The target is the FeS assembly SUF system protein from Flavobacteriaceae.

Target sequence: MENLEKENQIIDQLKMVYDPEIPVNVYDLGLIYDCKILAEDRVEILMTLTSPSCAMAGMIVDEVRERVSELDFIKKTTVELTWDPPWDKILMSDEALLLLGFM

Starting binder sequence: GPPPMSAAELRRELRELLAEAEEAYRRGLISEKVLAYFRELAAEDFDEEEIRAAEADLRDLMRRYRDEPFRGRYLLLKAYVIFQRARRAAAQ

In silico complex, binder last:
Amino acid sequence: MENLEKENQIIDQLKMVYDPEIPVNVYDLGLIYDCKILAEDRVEILMTLTSPSCAMAGMIVDEVRERVSELDFIKKTTVELTWDPPWDKILMSDEALLLLGFM
Amino acid sequence: GPPPMSAAELRRELRELLAEAEEAYRRGLISEKVLAYFRELAAEDFDEEEIRAAEADLRDLMRRYRDEPFRGRYLLLKAYVIFQRARRAAAQ
Repeated sequence: MENLEKENQIIDQLKMVYDPEIPVNVYDLGLIYDCKILAEDRVEILMTLTSPSCAMAGMIVDEVRERVSELDFIKKTTVELTWDPPWDKILMSDEALLLLGFM
Repeated sequence: GPPPMSAAELRRELRELLAEAEEAYRRGLISEKVLAYFRELAAEDFDEEEIRAAEADLRDLMRRYRDEPFRGRYLLLKAYVIFQRARRAAAQ
């Protein structure tokens, strides 16, 4: 219940981070695989990118960490990047799919 | 090519996902409806048509999960990938 409210606030911050090549935020692209709210106000985010060869990977990861850390209830954010499972376009929100011409 | 997935391998992976879902549910990290879905998956045998149906069901569930916690959505994603692999193996 309280964690669900915290997750929603984290989602709001994630929606402010955009992929540099695709004009859709990282949350609506389906790049965020997991979010763990841990003891002592720590948050761990598991995420992927649309391609493992993305040159902007470090910049995107840094922006995610910074945006999530802006929330007052969070003392530390860590972000883990993974390609397992690999990203698939079906993970995008319906709005993102429509915007990009997939529906 | 995609790795083959036998019926026995599919059953084993679904049982592992169920164990993960049961632990997550005990910790309050997923909804009861998500746990019930994994229980159904682990209890069934799947032929080629049922694999395609499960993949389609999972696609729909992932689109409709906006009030499901992150952990439940991640488990559904894992299941989706397992069924994609099974579908590709069955199509050959």

All structures and binding outcomes here are computed predictions, not laboratory measurements.

The binder's L77, on helix 4, rests against target Y33, P85 and L91. Would you expect L77Y to loosen the binder's hold?

Prediction: No, the modelled hold tightens, and this candidate becomes the working design. Y77 keeps those contacts, reaches target D88 and I90, and hydrogen-bonds to the backbone of P86 and D88. Tyrosine probably suits this site because its ring covers nonpolar surface while its hydroxyl engages the target loop.

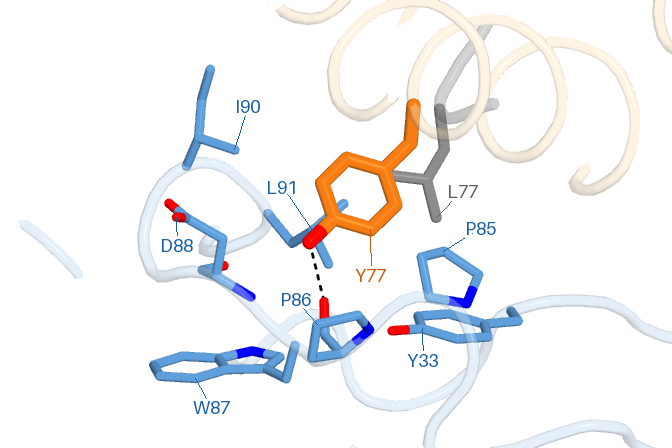
L77Y near target Y33, P85, P86 and D88, with the old side chain gray, the new one orange and target residues blue. Here and below, any dashes link polar atoms that lie close in one sampled model; the text follows the consensus of the predictions, so the two can differ.

Binder F70 touches target I11, Y27, I32, D34 and C35, while binder Y74 meets target Y33, L46 and P85, and binder Y80 meets target I90. Could F70Y, Y74W and Y80L boost affinity?

Prediction: No, computed binding falls sharply. Y70 retains only target D34, W74 misses L46, and L80 stays on I90. A hydroxyl may fit poorly in the largely nonpolar site of position 70, though no substitution is tested alone.

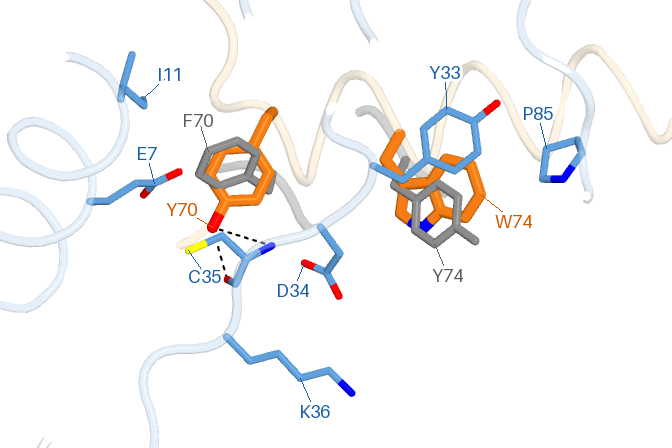
F70Y and Y74W near target I11, Y33, D34 and P85.

Binder Y77 lies against the target loop from P85 to D88, and binder V81 also touches P85. Briefly: what do Y77A and V81P do to binding?

Prediction: They greatly impair it in the model, which finds no reliable bound arrangement. Alanine lacks both ring and hydroxyl, and proline may distort helix 4, so either could be responsible.

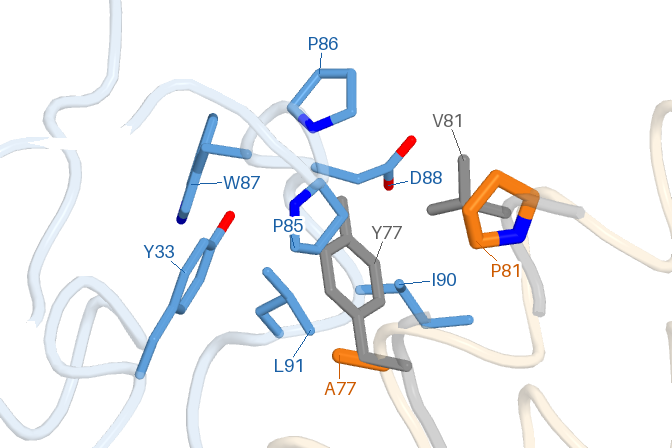
Y77A and V81P near target Y33, P85, D88 and L91.

Binder F70 occupies the patch around target I11, and binder Y74 covers target Y33, L46 and P85. Would you expect F70P with Y74R to loosen the hold?

Prediction: Yes, the predicted hold is far looser. P70 reaches only target D34, while R74 touches Y33 and hydrogen-bonds to the backbone of D84. That bond apparently cannot replace the packing of the aromatic rings.

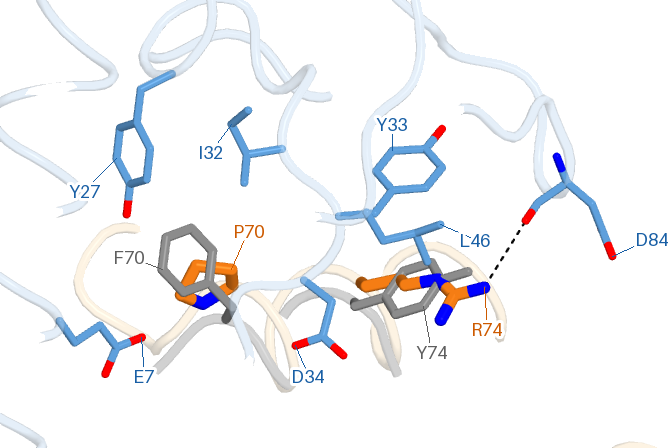
F70P and Y74R near target Y33, D34, L46 and D84.

Binder M62, on helix 3, leans on target I90, while binder Y74 sits against target Y33, L46 and P85. Could M62Y with Y74W strengthen binding?

Prediction: Yes, binding is expected to strengthen, and both substitutions join the working design. Y62 adds target L91 and W74 adds target D34, each keeping its earlier partners. The larger side chains plausibly fill the interface better, but their separate contributions are unknown.

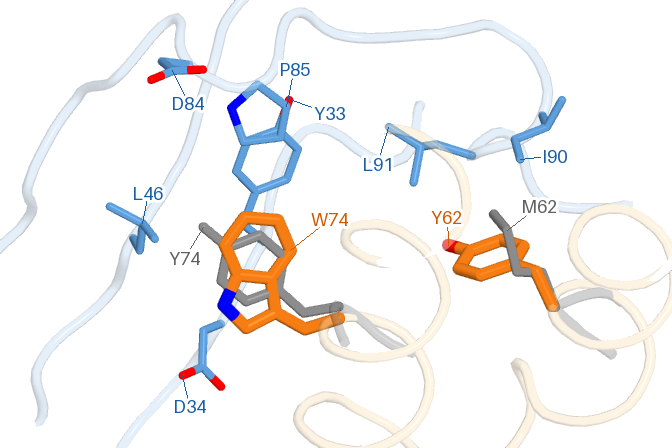
Y74W and M62Y near target Y33, D34, I90 and L91.

Binder Y62 and Y80 share target I90, with Y62 also on L91, and binder F70 fills the patch around target I11. In short, how do Y62R, F70D and Y80V affect binding?

Prediction: Modelled binding is much worse, and the binder sits differently. R62 has no lasting contact and D70 only grazes target D34 and K36, though V80 still meets I90. Placing charges against nonpolar surfaces is a likely cause.

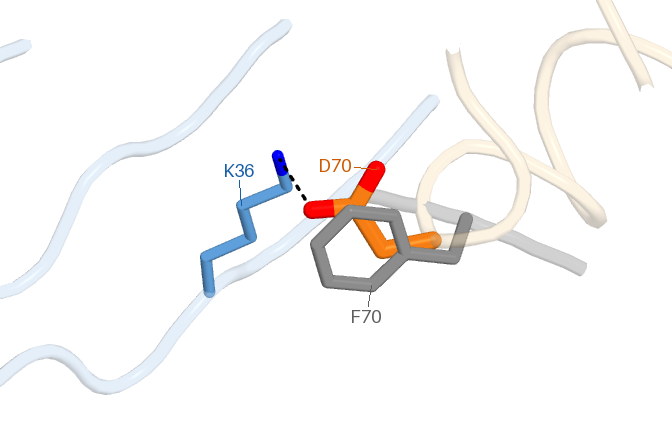
F70D near target K36, with the old binder laid onto the new pose.

Binder R63 forms a salt bridge with target D94, and binder Y77 bonds to the backbone of target P86 and D88. Should R63L with Y77M weaken the grip?

Prediction: Yes, the computed grip weakens greatly, leaving no dependable placement. Leucine cannot form the salt bridge and methionine has no hydroxyl, so either loss may matter.

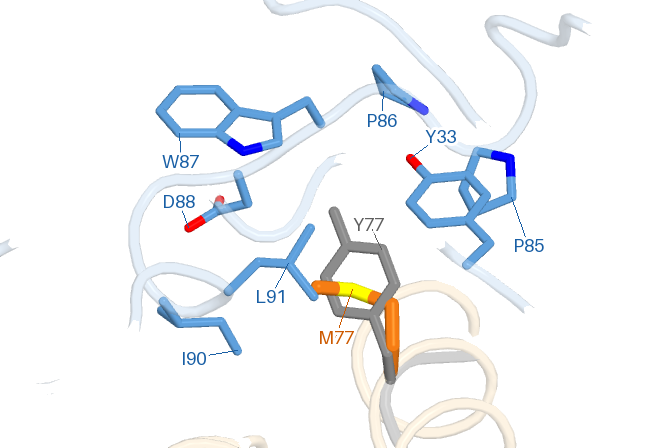
Y77M near target Y33, P86 and D88, with the variant laid onto the earlier design's pose.

Binder R59 brushes target I90, and binder F70 nestles among target residues including I11, Y27 and I32. Could R59K with F70R raise affinity?

Prediction: No, predicted affinity drops steeply, and the complex becomes uncertain. R59K is chemically mild, so the likelier cause is arginine's charge entering a mostly nonpolar site at position 70.

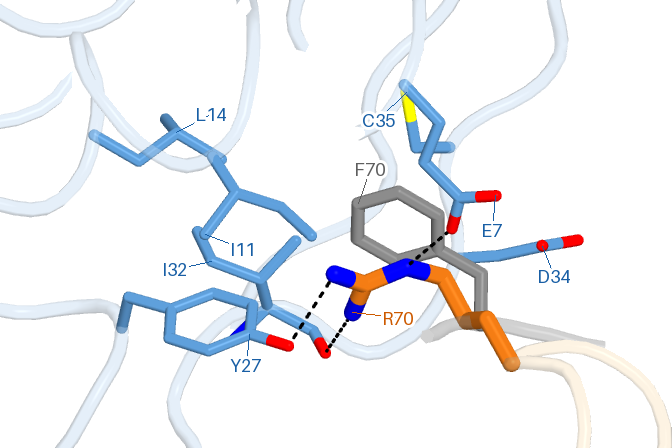
F70R near target E7, I11, Y27 and I32.

Binder D60 has no stable target partner, whereas binder W74 and Y77 both press on target Y33 and P85. Briefly: what follows for binding from D60E, W74R and Y77I?

Prediction: A large loss is expected, and no trustworthy bound structure emerges. Removing two central rings probably matters more than lengthening an acidic side chain that makes no regular contact.

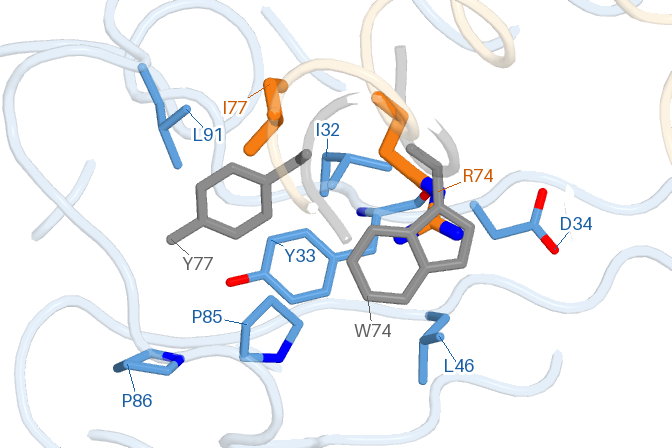
Y77I and W74R near target Y33, L46, P85 and L91.

Binder R59 touches target I90, while R66, in a binder loop, touches target S93 and forms a salt bridge with D94. Would you expect R59Q with R66E to loosen the hold?

Prediction: No, it tightens in the model, and both substitutions are carried forward. Q59 still meets target I90, but E66 has no persistent partner. Binder Y62 also loses target I90, and binder F70 loses target D34. The contacts do not explain this gain.

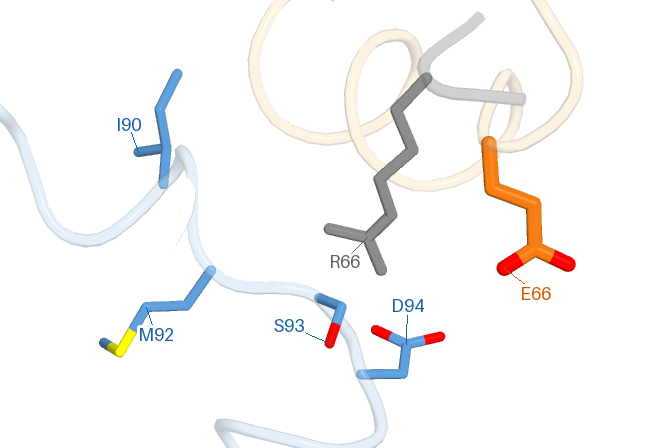
R66E near target I90, M92, S93 and D94.

Binder Y62 now rests on target L91, and binder Y80 on target D88 and I90. Could Y62Q with Y80Q boost binding?

Prediction: No, computed binding is far weaker, with no convincing placement of the binder. Flexible, polar glutamines probably cover the target's I90 and L91 less well than rings do.

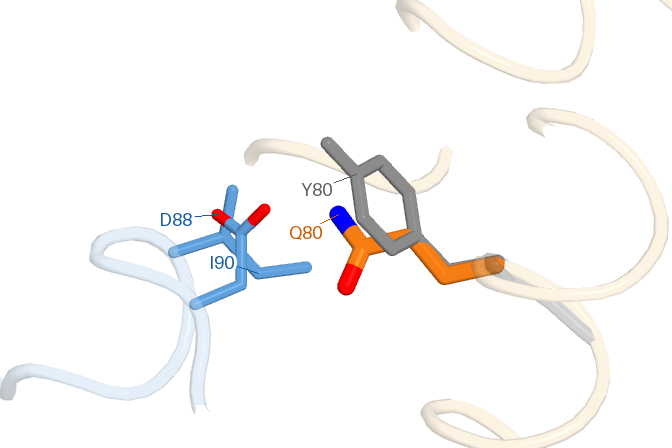
Y80Q near target D88 and I90, with the variant laid onto the earlier design's pose.

The same binder tyrosines remain against target D88, I90 and L91. In brief, what do Y62W and Y80H do to binding?

Prediction: They are predicted to impair it severely, leaving the bound geometry unresolved. Aromatic character alone seems insufficient: tryptophan may be too bulky at 62, or histidine too polar at 80.

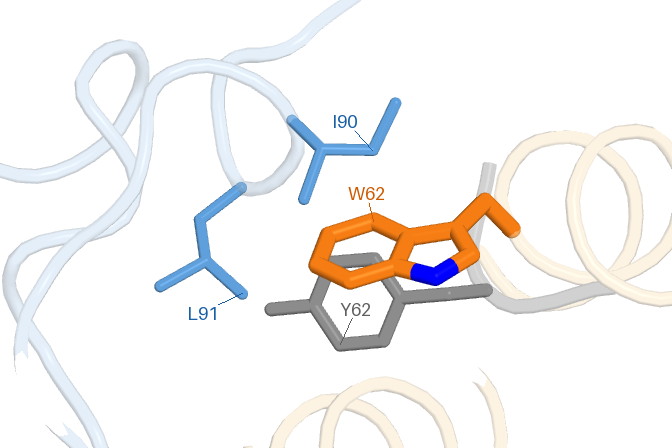
Y62W near target I90 and L91.

Binder F70 contacts target E7, I11, Y27, I32 and C35, and binder W74 contacts target Y33, D34, L46 and P85. Would you expect F70V with W74F to loosen the hold?

Prediction: No, the modelled hold is about the same, and the working design stays as it is. V70 keeps a backbone hydrogen bond to target E7 and touches I11 and D34, while F74 retains target Y33, L46 and P85. Smaller nonpolar side chains apparently preserve enough packing.

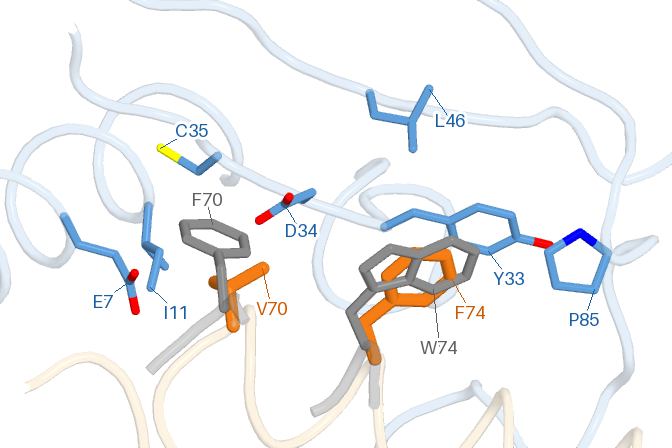
F70V and W74F near target E7, I11, Y33 and L46.

Binder V81 sits against target P85. Could V81A increase affinity?

Prediction: No, expected affinity stays roughly level, and this candidate is not adopted. A81 still reaches target P85, suggesting that a methyl group is enough here.

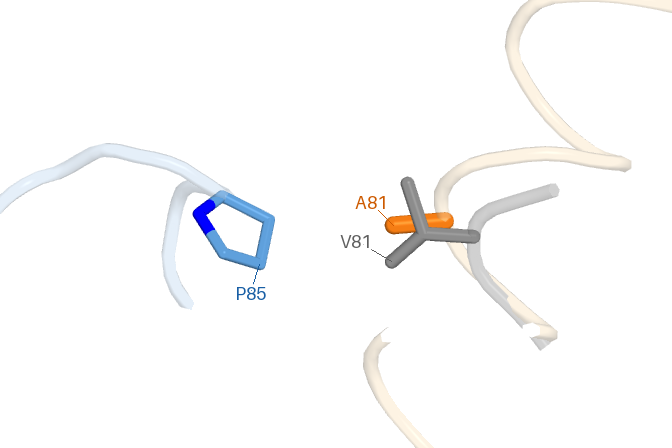
V81A beside target P85.

Binder Q59 touches target I90, binder R71 pairs with target D34 close to the positive K36, and binder Y77 bonds to the target loop. Briefly: how does binding respond to Q59R, R71E and Y77L?

Prediction: It worsens in the model. R59 keeps target I90, and E71 pairs with K36 but now faces the negative D34. L77 holds only target Y33 and P85, with no hydrogen bonds. Given the earlier gain from L77Y alone, reversing it probably contributes.

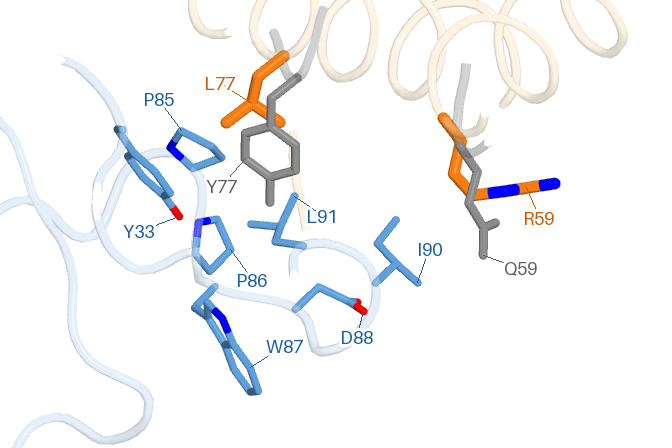
Y77L and Q59R near target Y33, P85, D88 and I90.

Binder L61 makes no consistent target contact, binder R71 lies by target D34 and K36, and binder V81 meets target P85. Would you expect L61V, R71A and V81A to loosen the hold?

Prediction: No, the predicted hold tightens, and all three enter the working design. V61 still lacks a target partner, A71 only skims target D34, and A81 keeps P85. V81A alone changes little, which points toward the other substitutions or the combination. Relieving repulsion from target K36 may outweigh the lost salt bridge.

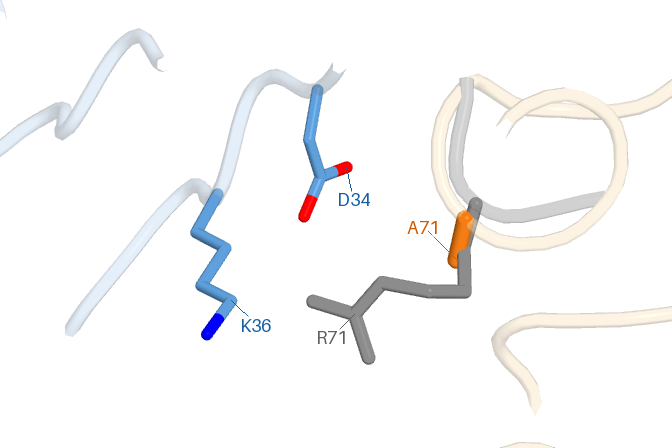
R71A near target D34 and K36.

Binder R63 pairs with target D94 and hydrogen-bonds to the backbone of M92, while binder W74 covers target Y33, D34, L46 and P85. Could R63E with W74R boost affinity?

Prediction: No, computed affinity falls greatly, and no credible complex results. Glutamate would be expected to repel target D94, and arginine probably replaces the ring poorly, though their effects cannot be separated.

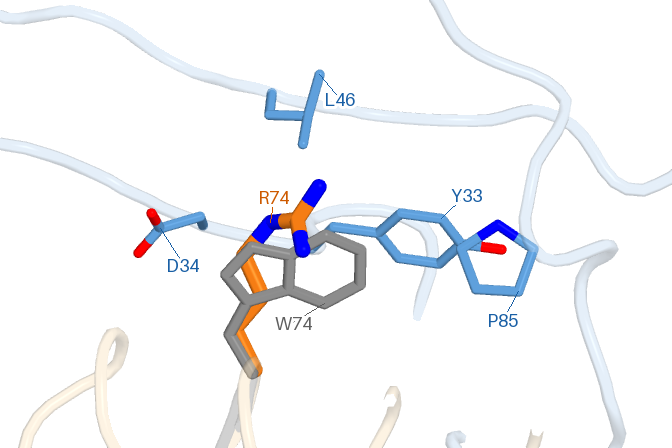
W74R near target Y33, D34, L46 and P85, with the variant laid onto the earlier design's pose.

The best design overall carries R59Q, L61V, M62Y, R66E, R71A, Y74W, L77Y and V81A. It is predicted to bind far better than the starting binder, through a confidently modelled interface.

Final binder sequence: GPPPMSAAELRRELRELLAEAEEAYRRGLISEKVLAYFRELAAEDFDEEEIRAAEADLQDVYRRYEDEPFAGRWLLYKAYAIFQRARRAAAQ

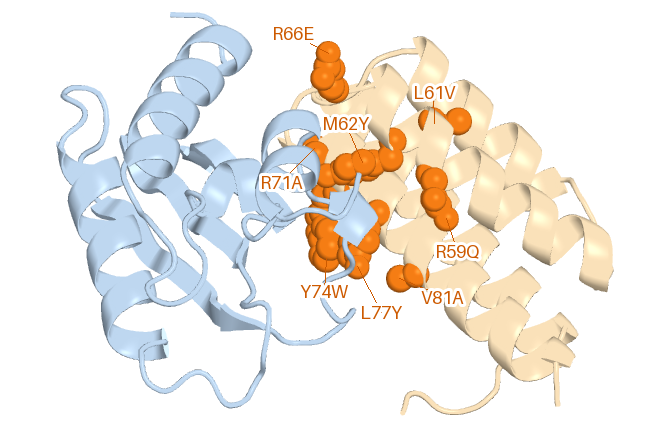
The final complex, with the target pale blue, the binder pale orange and side chains that differ from the start as orange spheres.

For this target, the predictions favor a largely aromatic face on binder helix 4. The clearest preference is tyrosine at 77, whose ring lies against target Y33, P85 and L91 while its hydroxyl bonds to the loop backbone. Position 74 favors a ring over target Y33 and L46, and position 70 a nonpolar side chain near target I11. Tryptophan at 74 with phenylalanine at 70 serves, as does phenylalanine at 74 with valine at 70.

Around that core, the predictions favor tyrosines at binder 62 and 80 beside target I90, and arginine at 63 facing target D94, although this evidence comes from combined substitutions. Alanine suffices at binder 71 and 81, and the salt bridges from 66 and 71 appear dispensable. Candidates are predicted to fare poorly when they put a charge, proline or tyrosine at 70, put arginine at 74, replace R63 or Y77, or exchange Y62 and Y80 together.